Scientist: The target is the YtzC protein from Bacillales: MATRKSMDDFFQQCEDVIRFAQNEYNEANKQEHYNNDNYTEALNKIEETYNDLTGLAHSANGQQREQLHRMRLQLQQIQNSMILLDQ

The starting nanobody, numbered sequentially along its chain, is: EVQLVESGGGLVQPGRSLTLSCAASGFTVSDYNMGWYRQAPGKQRELVAAIRRDIGAYIDSVRGRFTISRDNAKNSIYLQMNSLRPEDTALYYCARSSKPYGSGDRFKYWGQGTQVTVSS

Structure prediction before any mutation:
């Protein structure tokens, strides 16, 4: 069962992963400071975070489920862009 | 040695569906990023869908209508195209990345293509 502190820590982790992925996408899209290893790491962290969201959804209250849903959509959007760019 | 053979194209009316197939040989499809490109007359080739591991990604104009999938037993990938529009008319290519997934390499191998024509 997720506690408020445990869920808050997870939400912070999700935000950090999204920021990391967005930064790597932006660098690759500009072709400045592009780092293939970091790009791949960002994709891997997105996948790990997405799986963790699924596992926590059944323990979450209504407000936490809404936040998890929004974060899932954000992760999906950046993942889609990164996979297409990583052609 | 690496071969990609596309099939399933044809002439269809708007709103109809087609399934494109890509049979791969010389490698295992699950080890690579795979994708579908298309090239319309007078336009540059564009990536329309890609699959990394089990996750499909799509350009906005086909999201919700096209689905990329993989069948490891047949060493093949597919593109299910629903609600086809005249703007989807193009030569469609299956493509593979140059290196296994996780390396961030561009798509380098593709086949001869299969023609999809959407017209009344």
């Amino acid at each position: 069962m997720a506690t408020r502190k445990s869920m808050d820590d997870f939400f912070q982790q999700c935000e950090d992963v999204i920021r990391f992925a967005q930064n790597e996408y932006n660098e690759a899209n500009k072709q400045e400071h592009y780092n293939n290893d970091n790009y791949t790491e960002a994709l891997n962290k997105i996948e790990e975070t997405y799986n963790d969201l699924t596992g926590l959804a059944h323990s979450a209250n209504g407000q936490q489920r809404e936040q998890l849903h929004r974060m899932r959509l954000q992760l999906q959007q950046i993942q889609n862009s990164m996979i297409l760019l990583d052609q | 040695e690496v071969q990609l053979v596309e099939s399933g194209g044809g002439l269809v009316q708007p709103g109809r569906s087609l399934t494109l197939s890509c049979a791969a040989s010389g490698f295992t499809v699950s080890d690579y990023n795979m994708g579908w490109y298309r090239q319309a007359p007078g336009k540059q080739r564009e990536l329309v869908a890609a699959i990394r591991r089990d996750i499909g990604a799509y350009i906005d104009s086909v999201r919700g209508r096209f689905t990329i999938s993989r069948d490891n037993a047949k060493n093949s990938i597919y593109l299910q195209m629903n609600s086809l529009r005249p703007e989807d008319t193009a030569l469609y290519y299956c493509a593979r990345s140059s290196k296994p997934y996780g390396s961030g390499d561009r798509f380098k191998y593709w086949g001869q293509g299969t023609q999809v024509t959407v017209s009344s």

Colleague: The structures and binding effects here may be plausible, but all are computed, not measured.

Scientist: What happens with tyrosine in place of Ile55, in the binder's CDR2?

Colleague: Predicted binding is stronger, and this becomes the best design so far. Isoleucine rests against the target's Gln79 and Ile83. Tyrosine keeps Gln79 and trades Ile83 for Glu47 and Tyr50, while binder Arg52 gains a salt bridge to target Glu47. The longer aromatic side chain probably spans these two helical stretches better.

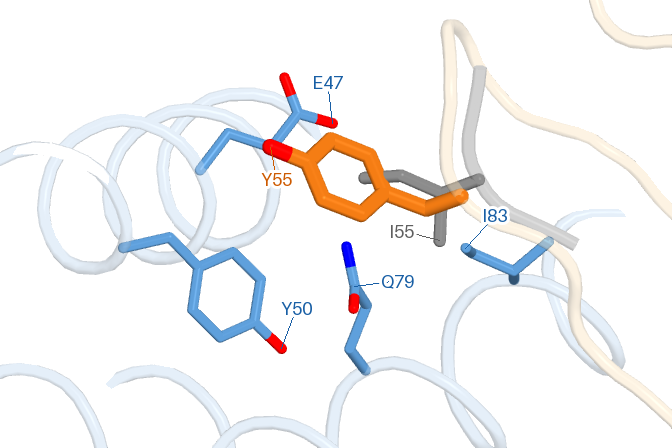
Tyrosine (orange) in place of Ile55 (gray), with target Glu47, Tyr50, Gln79 and Ile83 in blue. Throughout, dashed lines are the polar contacts of just the one model drawn; the discussion ignores those that don't recur across predictions.

Scientist: And isoleucine in place of Ala50, also in CDR2?

Colleague: The calculation disfavors it, so alanine stays. Isoleucine presses against target Ile83 and Leu84, which alanine only grazes. However, binder Arg52 and Arg53 lose their hydrogen bonds to target Asn44, and binder Arg106 stops packing against target Gln87. The added bulk may disturb the fit around it.

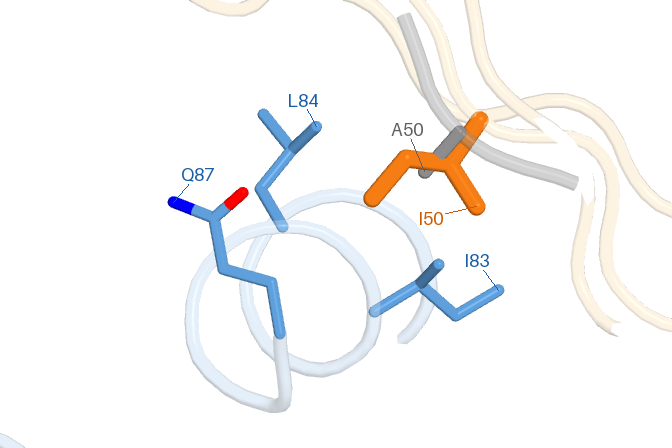
Isoleucine in place of Ala50, with target Ile83, Leu84 and Gln87.

Scientist: What about histidine in place of Arg53, with arginine in place of both Tyr55 and Tyr58?

Colleague: That CDR2 mutant is far inferior by the score and has no reliable pose. It removes the arginine that bonds to target Asn44 and Glu47, along with the ring lying against target Tyr50, and either loss could matter. Binder Tyr58 bonds to target Asn80 through its backbone, so its side chain's role is less clear.

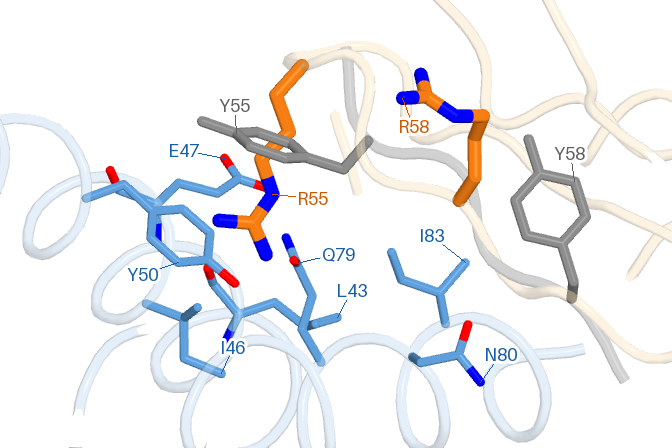
Arginine in place of Tyr55 and Tyr58, laid onto the earlier pose, with target Glu47, Tyr50, Gln79 and Asn80.

Scientist: Suppose we have lysine in place of Arg52, serine in place of Gly104 and histidine in place of Arg106?

Colleague: Predicted binding is much weaker, and the binder cannot be placed with confidence. In CDR2, Arg52 normally lies against target Leu43 and Ile83 while bonding to Asn44 and Glu47, a combination lysine may not reproduce. In CDR3, Gly104 hardly meets the target, whereas Arg106 holds target Gln87. No single mutation can be blamed.

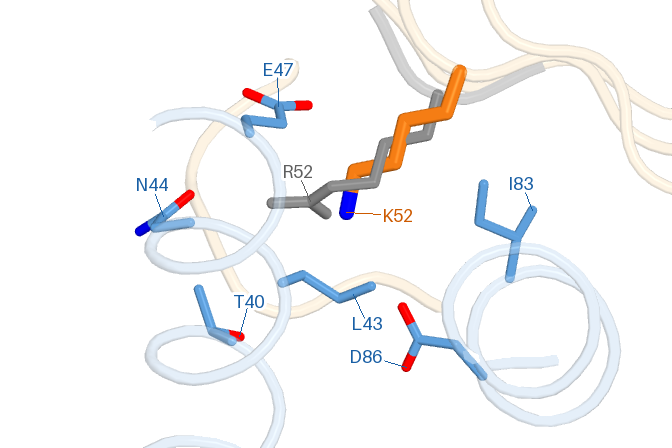
Lysine in place of Arg52, with target Leu43, Asn44, Glu47 and Ile83.

Scientist: How does histidine fare in place of both Asn33 in CDR1 and Ser97 in CDR3?

Colleague: The pair is favored by the calculation and carried forward. Where asparagine only brushes target Asp86, the binder's His33 packs against it and forms hydrogen bonds, including to its backbone. Ser97 has no steady partner, but His97 settles against target Gln87, as does binder Ala50. A closer hold on the target's tail may explain the gain, though the two mutations' shares are unknown.

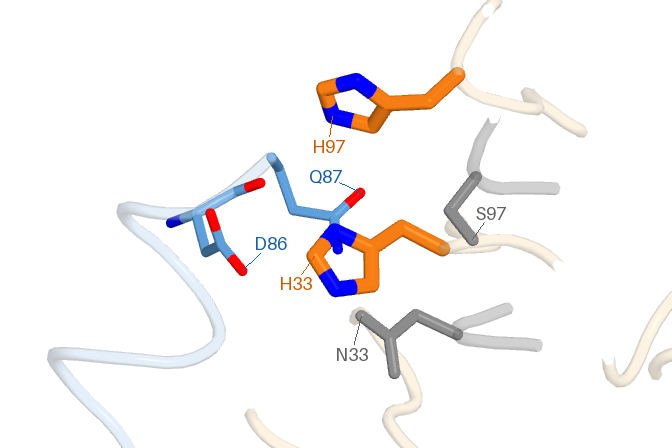
Histidine in place of Asn33 and Ser97, with target Asp86 and Gln87.

Scientist: What does tryptophan in place of Gly104 do?

Colleague: Predicted binding is about the same, so glycine remains. Glycine skims target Tyr34 and Asn35, while tryptophan lies against the target's own His33. This part of CDR3 seems to have room for a large ring but little use for it.

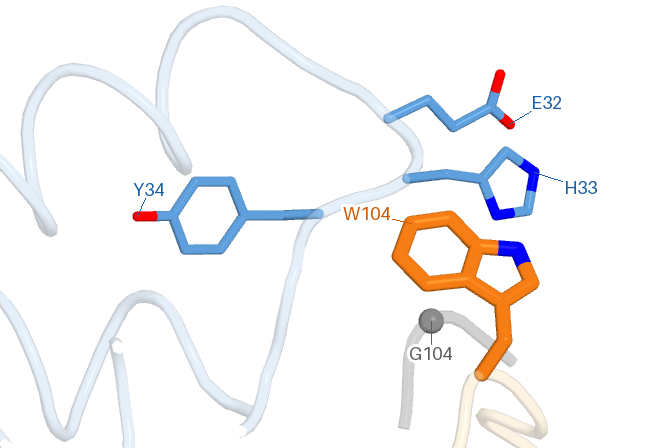
Tryptophan in place of Gly104, with target Glu32, His33 and Tyr34.

Scientist: And aspartate in place of Ala50?

Colleague: It is strongly disfavored by the calculation, with no dependable pose. Alanine now sits against target Gln87, near the hydrophobic Ile83 and Leu84. Burying a charge there is probably costly, and together with the isoleucine result this suggests a need for something small and nonpolar.

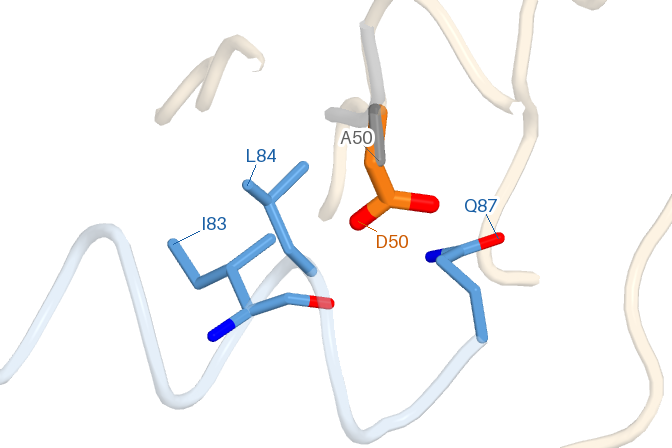
Aspartate in place of Ala50, laid onto the earlier pose, with target Ile83, Leu84 and Gln87.

Scientist: What of phenylalanine in place of Ala50, with lysine in place of Arg106?

Colleague: By the score it is far inferior, and its placement is uncertain. Arg106 only grazes target Glu32 in the best design so far, whereas Ala50 fits against target Gln87. Crowding by the ring would match the other mutations at position 50, but the lysine may contribute.

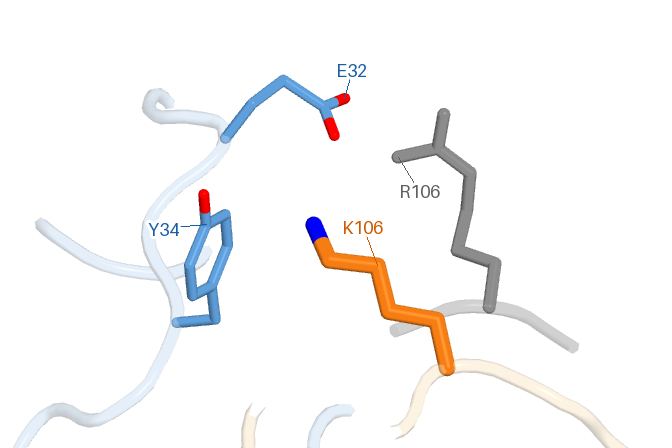
Lysine in place of Arg106, laid onto the earlier pose, with target Glu32 and Tyr34.

Scientist: How about asparagine in place of the binder's His33, serine in place of Lys99 and lysine in place of Phe107?

Colleague: This mutant is superior by the score and becomes the best design so far. The restored asparagine gives up the hydrogen bonds to target Asp86, and CDR3 positions 99 and 107 have no steady target contact before or after. The pose shifts, however: binder Tyr37 and Lys108 gain hydrogen bonds to target Gln87, while binder Ala50 loses its packing there. The benefit may be indirect, since the mutated residues' own contacts don't explain it.

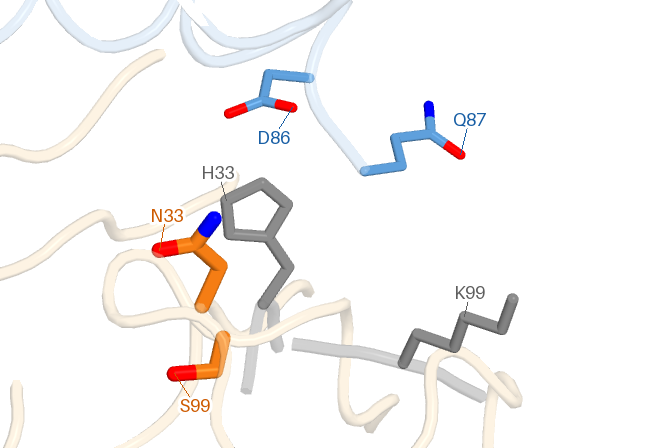
Asparagine in place of His33 and serine in place of Lys99, with target Asp86 and Gln87.

Scientist: What happens with lysine in place of Tyr55?

Colleague: Predicted binding becomes much weaker. Tyrosine packs against target Glu47, Tyr50 and Gln79, but lysine scarcely reaches the first two and forms no salt bridge despite its charge. Binder Tyr37 and Lys108 also lose their bonds to target Gln87. This patch appears to prefer tyrosine's flat surface to a flexible, charged chain.

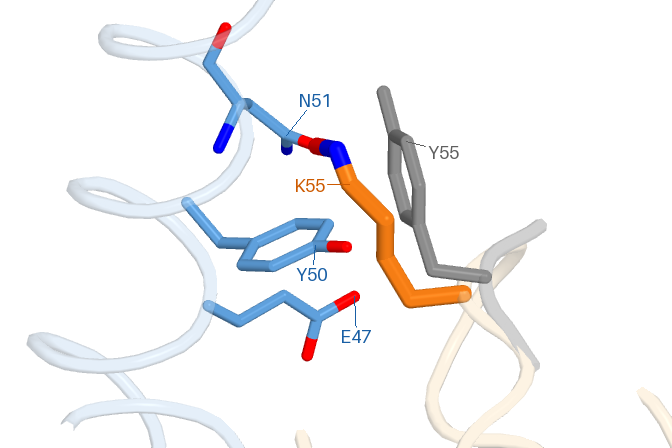
Lysine in place of Tyr55, with the old binder laid onto the new pose, beside target Glu47, Tyr50 and Asn51.

Scientist: And leucine in place of Tyr55, with tyrosine in place of His97?

Colleague: The calculation heavily disfavors that. Leucine keeps target Glu47 and Gln79 but misses Tyr50. Binder Tyr97 adds target Asp86 to its Gln87 contact, and binder Ala50 regains Gln87, yet the hydrogen bonds from binder Tyr37 and Lys108 disappear. Either mutation could be responsible.

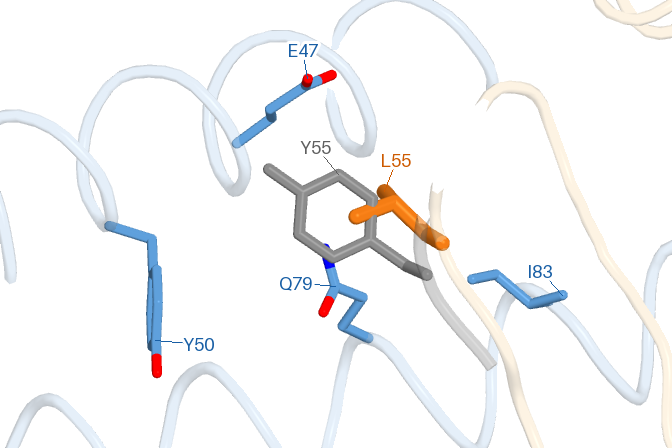
Leucine in place of Tyr55, with target Glu47, Tyr50, Gln79 and Ile83.

Scientist: What about tryptophan in place of Ala57, with glutamine in place of His97?

Colleague: It is far inferior by the score, and no trustworthy pose emerges. Ala57 in CDR2 nestles against Asn80, Ile83 and Leu84 on a target helix, where tryptophan probably cannot fit. The histidine resting on target Gln87 is also replaced, so the cause is not isolated.

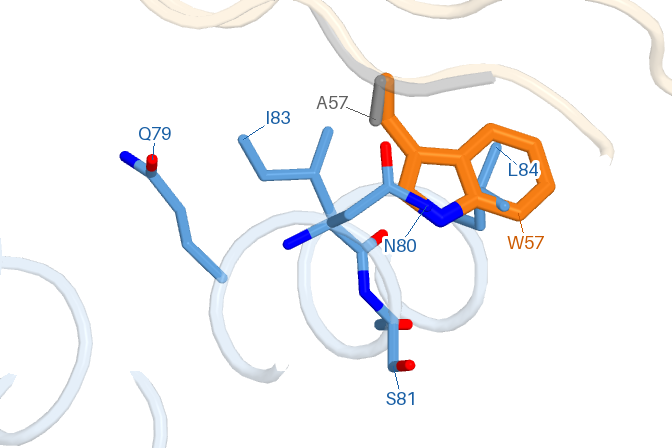
Tryptophan in place of Ala57, laid onto the earlier pose, with target Asn80, Ile83 and Leu84.

Scientist: Suppose it is tryptophan in place of Tyr55 and methionine in place of Ala57?

Colleague: Predicted binding is again much weaker, with no reliable placement. Both original residues already lie against the target's helices, tyrosine around Tyr50 and alanine around Ile83. Enlarging them together may overfill that space.

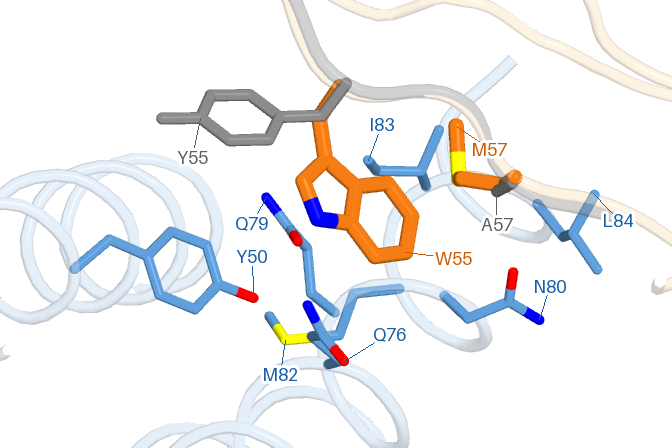
Tryptophan in place of Tyr55 and methionine in place of Ala57, laid onto the earlier pose, with target Tyr50, Gln79, Asn80 and Ile83.

Scientist: How do serine in place of Tyr58 and leucine in place of His97 fare?

Colleague: Together they are disfavored by the calculation. Serine loses the backbone hydrogen bond to target Asn80 and merely brushes Leu84, while leucine lets go of target Gln87. The pose shifts, and binder Tyr37 moves from target Gln87 to Asp86. Binder Ala50 gains target Ile83, but binder Leu47 loses target Gln87 and binder Arg52 loses its bond to target Asn44. The new contacts apparently don't make up for the old.

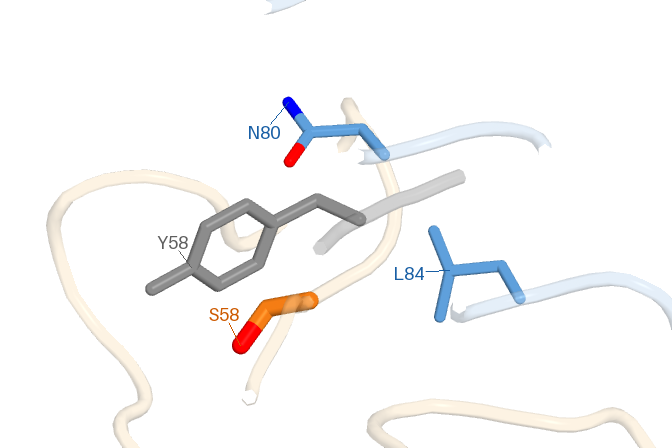
Serine in place of Tyr58, with target Asn80 and Leu84.

Scientist: What does serine in place of His97 do alone?

Colleague: The score is essentially unchanged, and histidine stays. Serine loses the packing against target Gln87, and binder Tyr37 and Lys108 lose their hydrogen bonds to it. Instead, binder Ala50 and Lys108 pack there, and binder Arg106 bonds to the backbone of target Leu85. It seems the tail can be held in different ways.

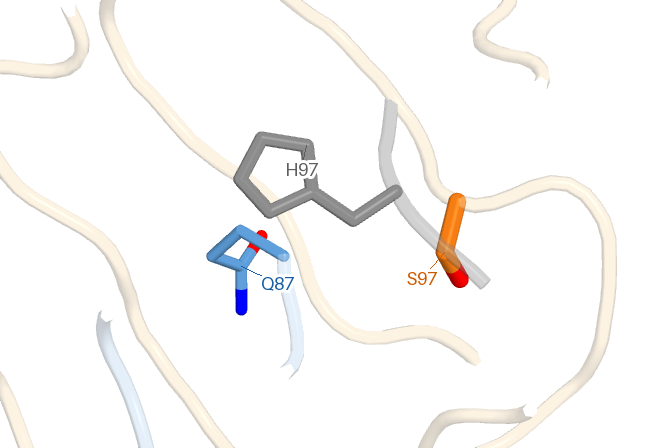
Serine in place of His97, with target Gln87.

Scientist: And asparagine in place of Ser98, next door in CDR3?

Colleague: The calculation has no real preference, so serine is kept. Serine only skims target Gln87, while asparagine packs against it and bonds to its backbone. The new hydrogen bond may simply repay the cost of displacing water.

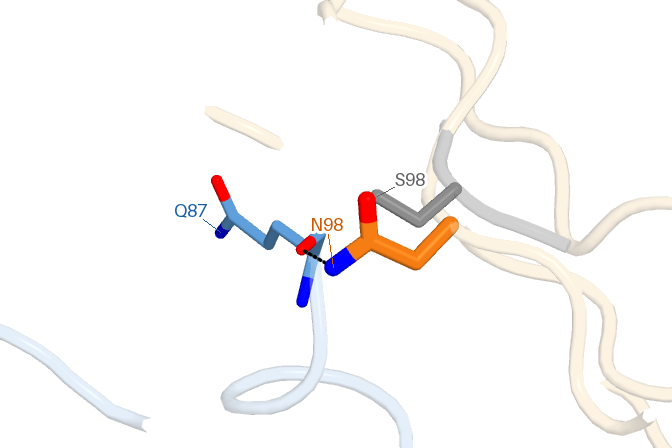
Asparagine in place of Ser98, with target Gln87.

Scientist: What about tryptophan in place of Ile59, in CDR2?

Colleague: Predicted binding is far weaker, and the pose is uncertain. Isoleucine makes only glancing contact with target Leu84, so lost contacts don't explain this. The large ring might crowd the interface or disturb the binder's own loop.

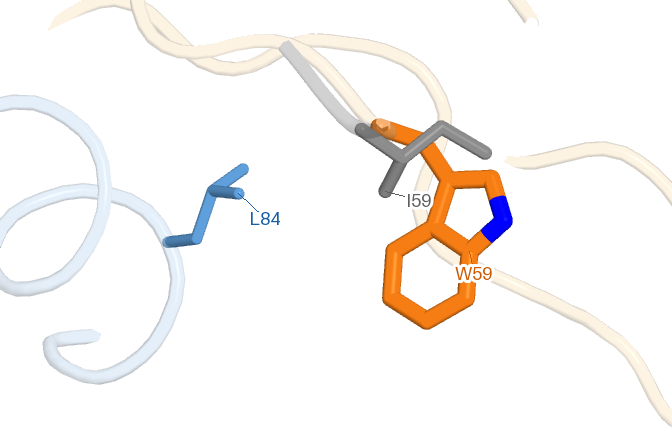
Tryptophan in place of Ile59, laid onto the earlier pose, with target Leu84.

Scientist: And tryptophan in place of Ser98?

Colleague: It is about level by the score and is not adopted. The ring covers target Asp86 and Gln87, where serine has little contact, but binder Lys108 loses its hydrogen bond to Gln87. These changes may cancel.

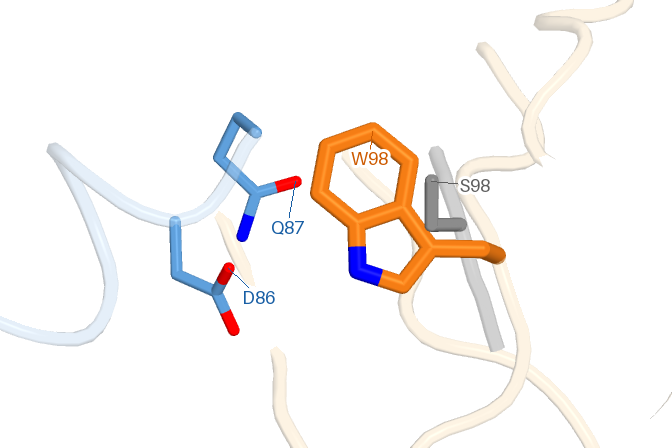
Tryptophan in place of Ser98, with target Asp86 and Gln87.

Scientist: What happens with lysine in place of Arg53 and tyrosine in place of Ser98?

Colleague: Predicted binding hardly changes, so neither is carried forward. Lysine preserves the hydrogen bond to target Asn44 and the salt bridge to Glu47, suggesting that either positive side chain can serve. Tyrosine packs against target Asp86 and Gln87 and bonds to Asp86, while binder Lys108 exchanges its hydrogen bond to Gln87 for packing.

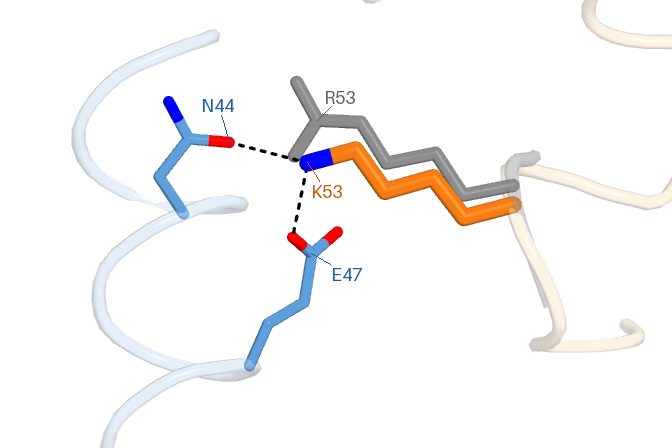
Lysine in place of Arg53, with target Asn44 and Glu47.

Scientist: Which design is best overall?

Colleague: It has tyrosine in place of Ile55, histidine in place of Ser97, serine in place of Lys99 and lysine in place of Phe107. Its predicted binding is much stronger than the starting design's, and its interface is modelled with confidence.

Its sequence is: EVQLVESGGGLVQPGRSLTLSCAASGFTVSDYNMGWYRQAPGKQRELVAAIRRDYGAYIDSVRGRFTISRDNAKNSIYLQMNSLRPEDTALYYCARHSSPYGSGDRKKYWGQGTQVTVSS

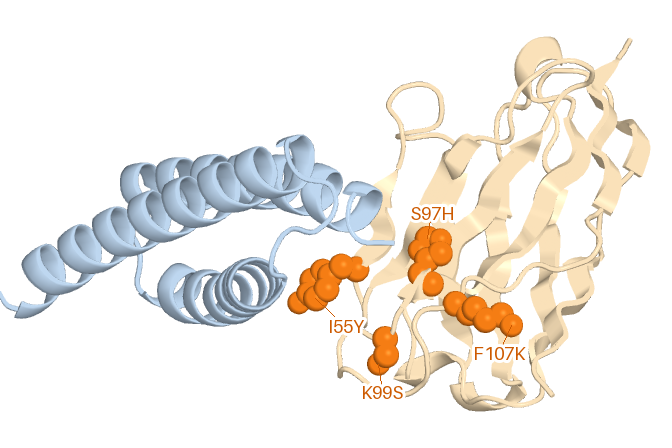
The whole final complex, with the target pale blue, the binder pale orange and side chains that differ from the start as orange spheres.

Scientist: So what does this target want from a binder?

Colleague: The predictions favor a CDR2 fitted closely to the target's helices. Tyrosine at position 55, lying across target Glu47, Tyr50 and Gln79, is the only gain traced to a single mutation. Positive side chains at 52 and 53 engage target Asn44 and Glu47, with Arg52 also covering target Leu43 and Ile83, and lysine apparently tolerated at 53. Alanine suits positions 50 and 57, near target Ile83 and Leu84, and the backbone of binder Tyr58 bonds to target Asn80.

The target's terminal Gln87 is held by the binder's framework Tyr37 and Leu47 and CDR3 His97 and Lys108, although serine does about as well at 97. Ser99 and Lys107 are supported only as part of a combined change, and extra contacts from 98 or 104 bring no clear predicted gain.

The calculation disfavors bulk or negative charge at 50, lysine at 55 and tryptophan at 59. Enlarging Ala57, replacing Arg52 or Tyr58, and the other replacements for Tyr55 also look risky, though that evidence comes only from combined mutations.